Biochemist: The target is TatB, a preprotein translocase subunit from Pyramidobacter, possibly just one domain of it. The binder is a nanobody, numbered sequentially along its chain.

Target sequence: MVVDARGLSCPQPVVEAKKAAATGEKEIEIFLDNPTSITNVTRFMTNQGYQLKTNDIQPDQSNKLVFVK

Starting nanobody: QVQLVESGGGLVQPGGSLRLSCAASGFISDDDLWSWVRQAPGEGFEWVSSIFGGGFTFDGDSAKGRFTTSRDDAKNTLYLQMSNLQPEDTGVYYCATHKVLSDDVSYLSWGQGTQVTVSS

A model of the two together, with the target as the first chain:
């Protein structure tokens, strides 16, 4: 499952992560574009039982985070 | 529709503390987002912090280490405990909620705000 949260103002990236986690998908990819969102989304997804598998920098300098449970 | 009323603002000296309250007049579920947002004079809105049901909180950069967000479900109230306040924290503080697991944006609610002034 892929979630694009780039360009969203806080707290909206965490809201999108919560919607994704509620689907029960075992692998969720989230695109984020600022450090505050990366920190808060990572804390939230970990609280939901996911582990951060990878964090890759994209050509536009944003981050792709992959969460698995 | 949920109605929100903020209170607890006031005038405080730099380094001081305030506790803001946001009383809700309707049901707010564990999945709903409750947020504090502020607006300084002449500025846009700045997100301060948010909380989900179950107590998971997350903060904006301005709040880290100084502000604590909590909710009391028995009183249907959101709190913002502010400490070490500085003049740049001056502004109107708003409480807001929205339904996270609904695609209907009509569930977004805002309070009228409470003024916080940090001045010598």
């Amino acid at each position: 499952m892929v979630v694009d949260a780039r360009g969203l103002s806080c707290p909206q990236p965490v809201v999108e992560a919560k919607k994704a986690a509620a689907t029960g998908e075992k692998e969720i990819e989230i695109f984020l574009d600022n450090p505050t969102s990366i920190t808060n989304v990572t804390r939230f997804m970990t609280n939901q039982g996911y582990q951060l598998k990878t964090n890759d920098i994209q050509p536009d300098q944003s981050n792709k985070l992959v969460f698995v449970k | 529709q949920v109605q929100l009323v903020e209170s607890g603002g006031g005038l405080v000296q730099p380094g001081g503390s305030l506790r803001l309250s946001c009383a809700a007049s309707g049901f707010i579920s564990d999945d709903d987002l409750w947020s504090w947002v502020r607006q300084a004079p002449g500025e846009g809105f700045e997100w301060v912090s948010s909380i989900f049901g179950g107590g998971f909180t997350f903060d904006g950069d301005s709040a880290k280490g100084r502000f604590t967000t909590s909710r009391d479900d028995a009183k249907n109230t959101l709190y913002l405990q502010m400490s070490n306040l500085q003049p740049e924290d001056t502004g109107v503080y708003y409480c807001a909620t929205h339904k996270v697991l609904s695609d209907d944006v009509s569930y977004l609610s805002w309070g009228q705000g409470t003024q916080v002034t940090v001045s010598s």

Where do they meet?

Structural biologist: On a mostly helical surface. The target offers nonpolar P11, V14, V15 and F44, basic K18, K19 and R43, polar T36, N40 and N47, and C10 in a loop. All structures and binding effects here are computed, and none has been tested experimentally.

Biochemist: Take the nanobody changes L33W, F58Q and H98I, one in each CDR. What do the original residues touch?

Structural biologist: L33 rests on the target's P11, F58 on P11, V14 and N40, and H98 on V15. This mutant is predicted to destabilize the complex severely, and has no reliable pose. Crowding P11 or losing the phenyl ring could be responsible, but the changes can't be separated.

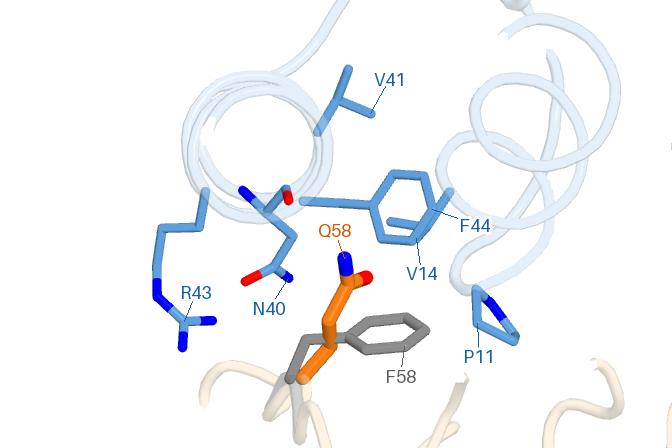
F58Q, laid onto the earlier pose near target P11, V14 and N40, with the old side chain gray, the new one orange and target residues blue. Each close-up shows one of several predicted models, with close polar atoms joined by dashes; the description keeps to bonds found in a majority of the models.

Biochemist: What about S50H in CDR2, where the serine only grazes P11?

Structural biologist: That is expected to enhance affinity, so it becomes the current lead. H50 sits against P11, probably because its ring spans a gap that serine leaves open. The binder's F58 also gains target C10 while W47 loses it, and L101 reaches target A22.

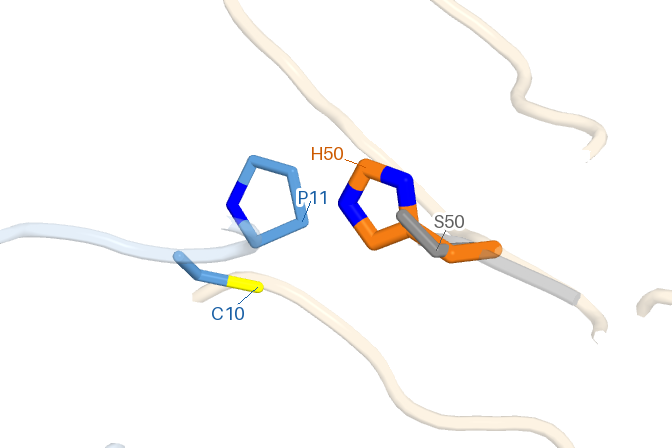
S50H beside target C10 and P11.

Biochemist: Suppose we add H50M, F52L and D59M, all in CDR2.

Structural biologist: H50 touches P11, F52 lies against K18 and F44, and D59 makes a backbone hydrogen bond with N40. The prediction is a large drop in stability, with no dependable pose. Two rings and a charge disappear together, so the cause is unresolved.

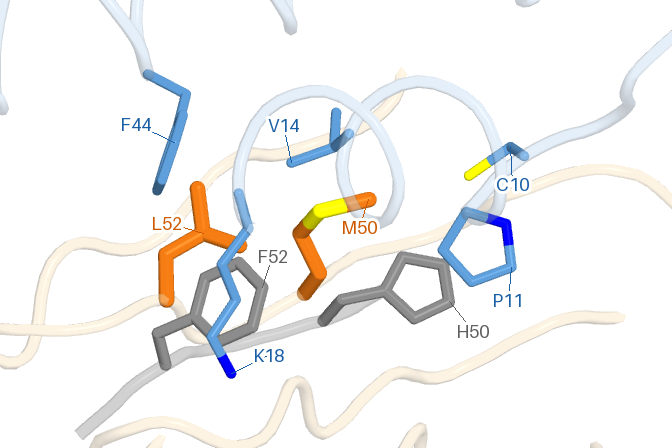
F52L and H50M near target P11, K18 and F44.

Biochemist: And F52W with D59T and L101A? Besides those CDR2 contacts, that involves CDR3's L101, which meets K18, K19 and A22.

Structural biologist: Affinity is expected to fall sharply, and the binder can't be placed with confidence. Tryptophan may be too bulky, or alanine too short to reach the target helix.

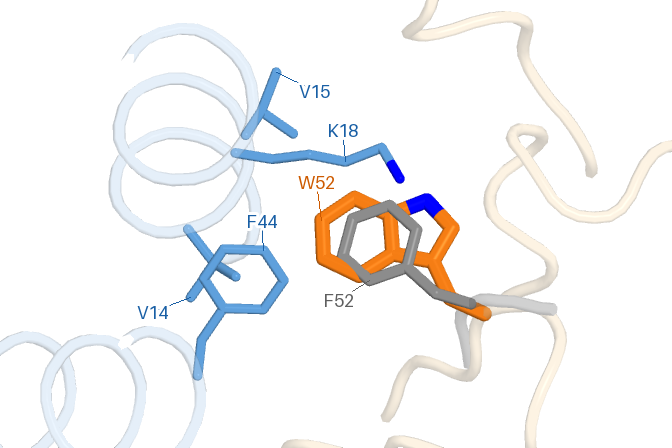
F52W near target V14, K18 and F44.

Biochemist: How about F56W, T57F and V100I?

Structural biologist: F56 lies across R43, F44 and N47, T57 has a backbone hydrogen bond with R43, and V100 touches V15, K18 and K19. Together the changes are predicted to destabilize the complex greatly, leaving its arrangement uncertain. Two enlarged neighbors might crowd CDR2 near R43.

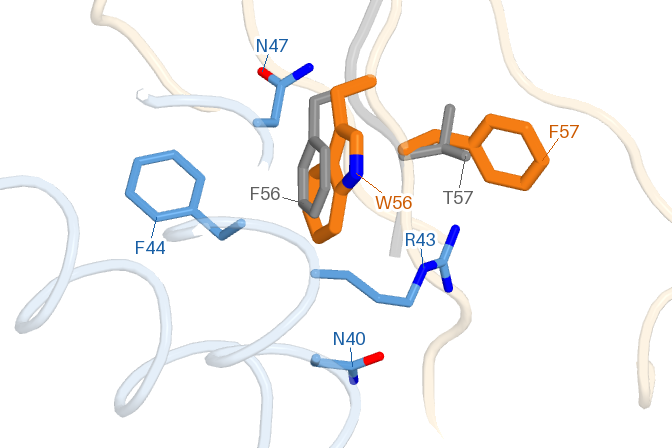
F56W and T57F near target R43, F44 and N47.

Biochemist: What does F52I do alone, given the ring's contacts with K18 and F44?

Structural biologist: Predicted affinity is essentially unchanged, and the current lead stays. Isoleucine reaches both residues, which suggests that an aliphatic side chain can serve here. Lysine's hydrocarbon stem makes a reasonable nonpolar partner.

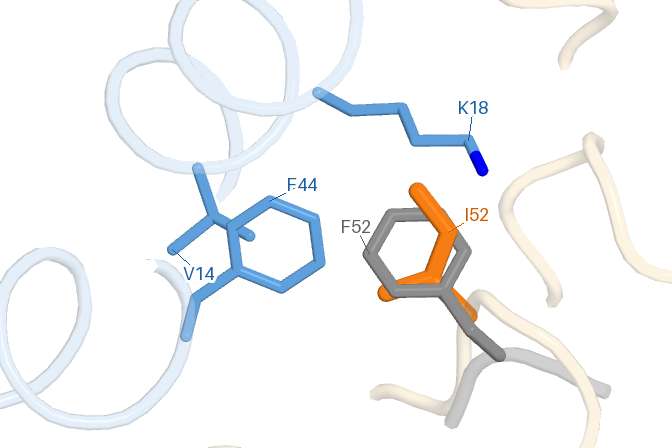
F52I beside target V14, K18 and F44.

Biochemist: Then F52V, at that same spot against K18 and F44?

Structural biologist: It is predicted to destabilize the complex markedly, and no trustworthy pose emerges. Valine is just one carbon smaller than isoleucine, so the likely problem is reach: it may be too short to bridge the two target residues.

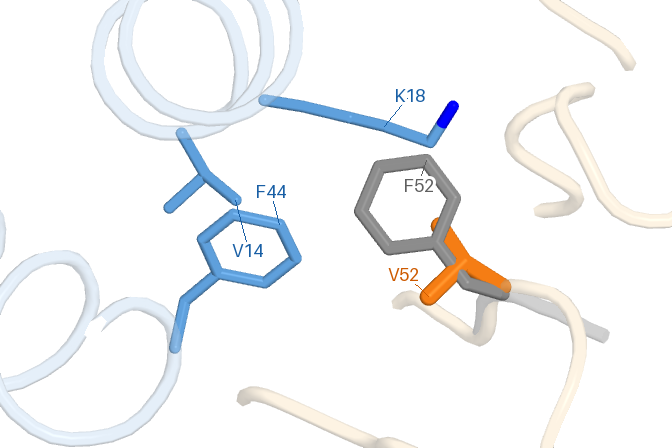
F52V near target V14, K18 and F44.

Biochemist: In CDR3, consider H98M, V100I and L108S.

Structural biologist: In the current lead, V100 touches V15, K18 and K19, while H98 and L108 have no lasting target contact. The combination is predicted to stabilize the complex and is carried forward. I100 keeps the same partners, and M98 and S108 remain unengaged. Isoleucine may fill the space better, or the other changes may shape the loop; the contacts don't decide.

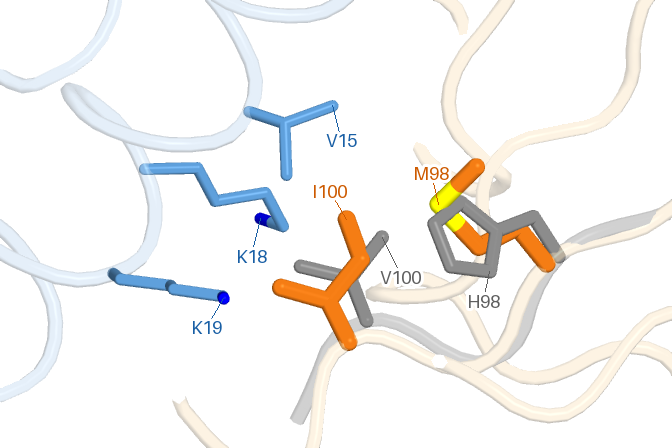
V100I and H98M near target V15, K18 and K19.

Biochemist: What happens with F56Q, D59W and S102D?

Structural biologist: F56 covers R43, F44 and N47, D59 bonds to N40, and CDR3's S102 has no steady partner. We expect much lower affinity, without a credible pose. Glutamine may replace the broad phenyl surface poorly, though a bulky W59 is also suspect.

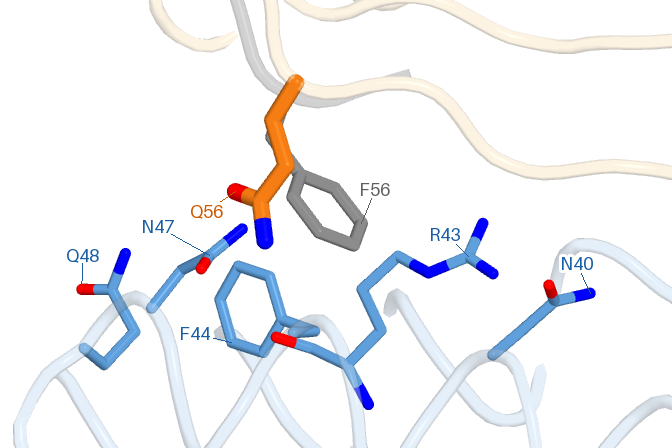
F56Q near target R43, F44 and N47.

Biochemist: And S102G alone, where the serine makes no consistent contact?

Structural biologist: Predicted stability stays about level, so the current lead keeps its serine. Glycine doesn't engage the target either, and the hydroxyl seems to contribute little.

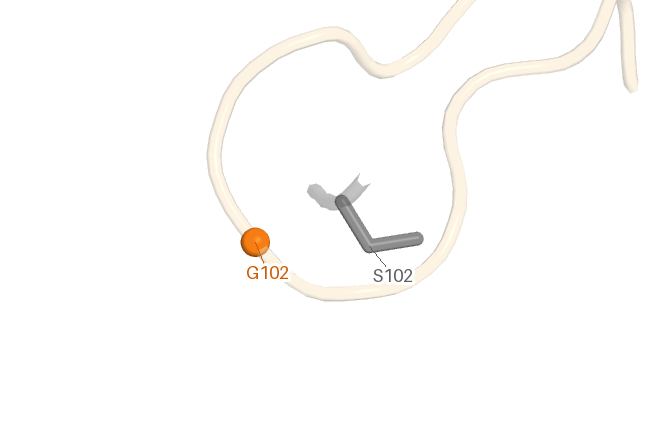
S102G, with the old binder laid onto the new pose and no target residue close enough to draw.

Biochemist: How does F52L fare alongside G55D and Y107V?

Structural biologist: F52 now touches V14, K18 and F44, whereas G55 in CDR2 and Y107 in CDR3 have no stable contacts. This mutant is expected to enhance affinity and takes over as the current lead. L52 retains K18 and F44 but not V14, and neither D55 nor V107 gains a partner. Added negative charge might suit this basic surface, but the contacts don't explain the gain. Leucine evidently fits at 52 in this setting.

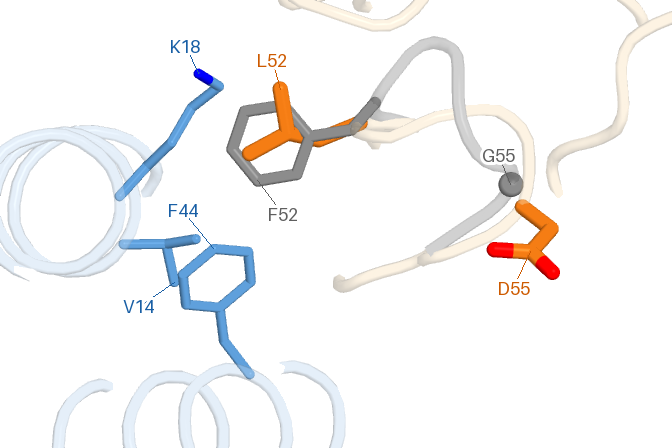
F52L and G55D near target V14, K18 and F44.

Biochemist: From there, what of L52Y, F56R and L101S?

Structural biologist: L52 meets K18 and F44, F56 meets R43, F44 and N47, and L101 now just brushes K19. Strong destabilization is predicted, with no convincing pose. Arginine beside the target's R43 could be repelled, and both CDR2 changes bring polar groups toward F44.

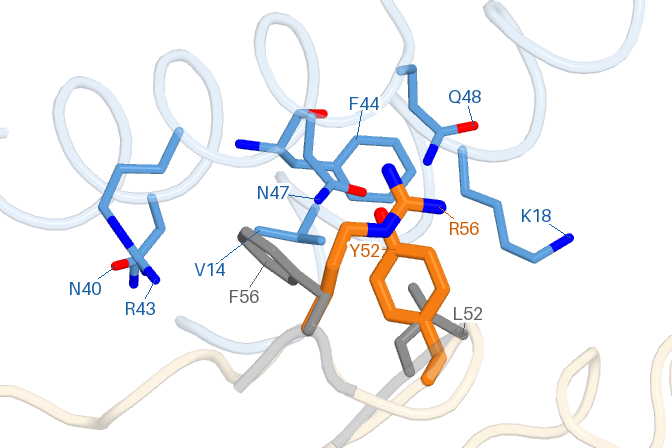
F56R and L52Y, laid onto the earlier pose near target K18, R43 and F44.

Biochemist: Take F58I by itself. That ring contacts C10, P11, V14 and N40.

Structural biologist: The change is expected to reduce affinity substantially. I58 keeps P11, V14 and N40 but loses C10. Elsewhere, the salt bridge from the binder's D31 to K18 breaks, W47 leaves P11 and L52 leaves F44, although S102 gains a backbone hydrogen bond with K19. I infer that the ring helps seat the whole nanobody.

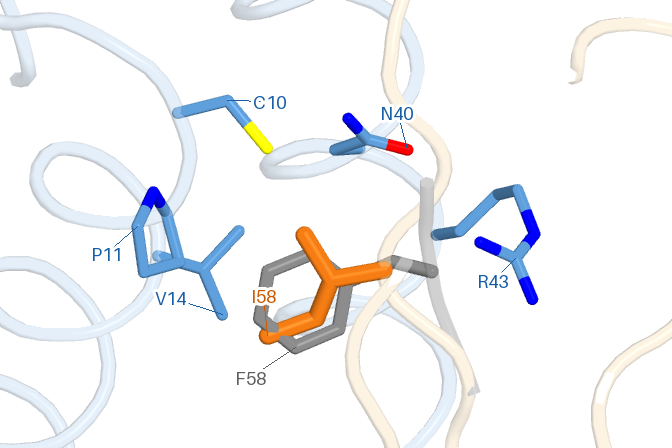
F58I beside target C10, P11, V14 and N40.

Biochemist: What if we combine F56V, D59S and I100V?

Structural biologist: Those positions supply the ring against R43, F44 and N47, the bond to N40, and the contact with V15, K18 and K19. The complex is predicted to be far less stable, and its geometry is unclear. Valine at 100 was compatible with earlier leads, which points more toward the CDR2 changes.

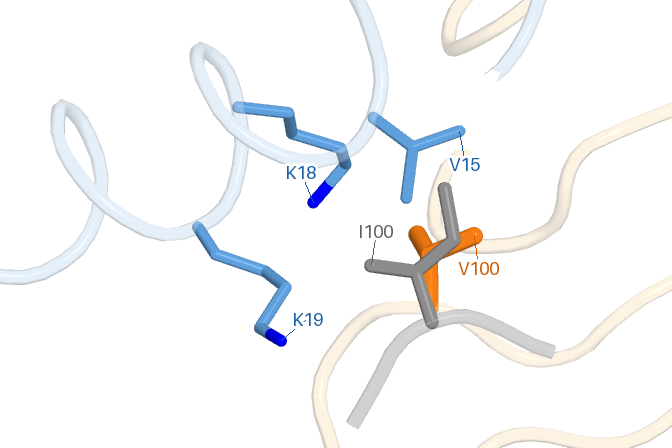
I100V, laid onto the earlier pose near target V15, K18 and K19.

Biochemist: And H50I, replacing the histidine that rests on P11?

Structural biologist: Expected affinity drops steeply. I50 still touches P11, W47 regains C10, and L101 and S102 form backbone hydrogen bonds with K19. But D31 loses its salt bridge and I100 loses K19. A branched side chain apparently seats the binder differently from a flat ring, so merely touching P11 seems insufficient.

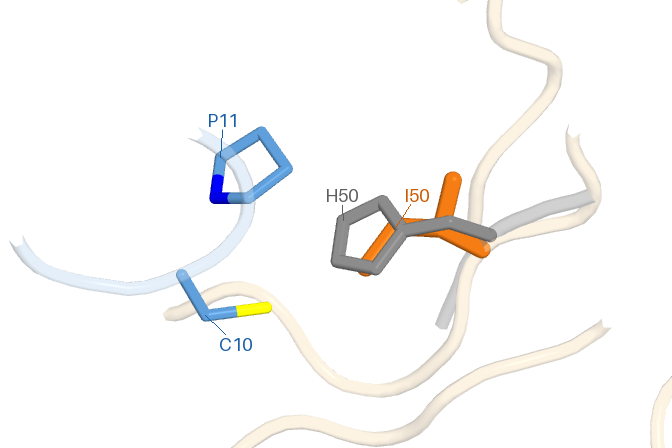
H50I beside target C10 and P11.

Biochemist: How do L33P, F58L and D104N come out?

Structural biologist: L33 touches P11, F58 spans C10, P11, V14 and N40, and CDR3's D104 has no regular partner. They are predicted to destabilize the complex heavily, and the pose is unreliable. Losing the ring at 58 again is a plausible cause, though proline could also distort CDR1.

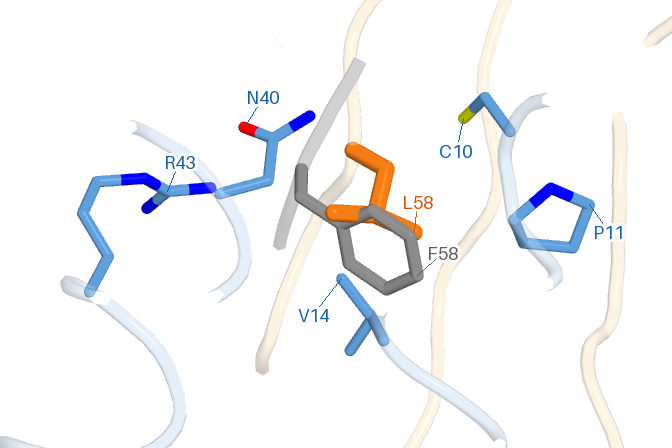
F58L near target C10, P11, V14 and N40.

Biochemist: What about F58I together with T57S and L101R?

Structural biologist: F58 has those same partners, T57 bonds through backbone with R43, and L101 skims K19. A large loss of affinity is expected. S57 keeps the backbone bond and adds a further hydrogen bond to R43, while R101 still only skims K19. Otherwise the contacts shift just as with F58I alone, including the broken salt bridge, so that change probably dominates.

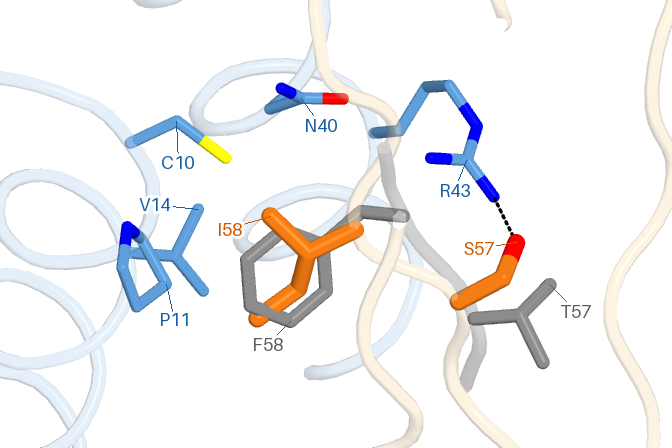
F58I and T57S beside target P11, V14, N40 and R43.

Biochemist: Consider D31Y, F56Y and D104I.

Structural biologist: D31 in CDR1 pairs with K18, F56 lies on R43, F44 and N47, and D104 is unengaged. This set is predicted to destabilize the complex considerably, with no well-defined pose. Tyrosine at 31 can't form the salt bridge, and removing acidic residues may weaken attraction to the basic site. The hydroxyl at 56 can't be judged separately.

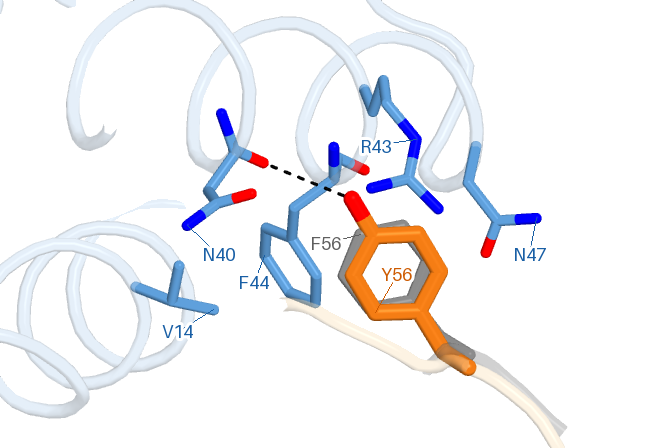
F56Y near target R43, F44 and N47.

Biochemist: And D31T, F56K and D59W?

Structural biologist: The original residues provide the K18 salt bridge, the ring by R43, F44 and N47, and the N40 bond. Affinity is expected to be greatly reduced, and the binder finds no definite position. Removing acids while putting lysine near R43 plausibly works against this positively charged surface.

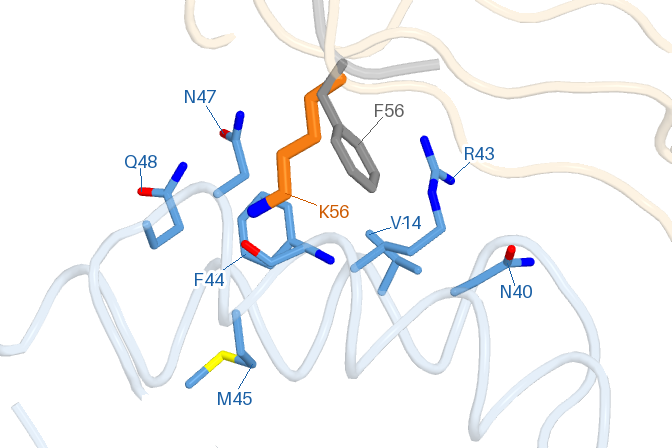
F56K, laid onto the earlier pose near target R43, F44 and N47.

Biochemist: Which design comes out best overall?

Structural biologist: The one carrying S50H, F52L, G55D, H98M, V100I, Y107V and L108S. It is predicted to form a far more stable complex than the starting nanobody, with a confidently modeled interface.

Final nanobody: QVQLVESGGGLVQPGGSLRLSCAASGFISDDDLWSWVRQAPGEGFEWVSHILGGDFTFDGDSAKGRFTTSRDDAKNTLYLQMSNLQPEDTGVYYCATMKILSDDVSVSSWGQGTQVTVSS

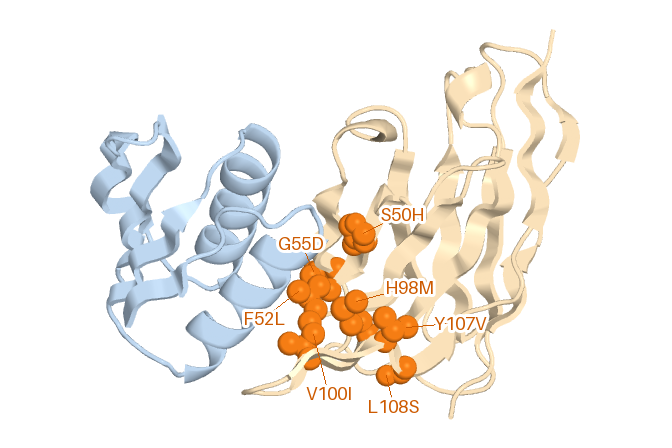
The final complex, with the target pale blue, the binder pale orange and side chains that differ from the start as orange spheres.

Biochemist: So what does this target want from a binder?

Structural biologist: Around its P11, the predictions favor flat rings, histidine at binder position 50 and phenylalanine at 58, flanked by L33 and framework W47. Position 52 needs a nonpolar side chain long enough for K18 and F44: leucine, isoleucine or phenylalanine. In CDR3, the best design sets I100 against V15, K18 and K19, and V105 against V15.

It also keeps D31's salt bridge to K18, the backbone hydrogen bonds of T57 with R43 and D59 with N40, and framework D61's hydrogen bond to T36. F56, against R43, F44 and N47, looks worth retaining, although its replacements always come with other changes.

The clearest things to avoid are isoleucine at 50 or 58 and valine at 52. More tentatively, the predictions disfavor stripping away acidic residues or placing positive charge beside the target's R43.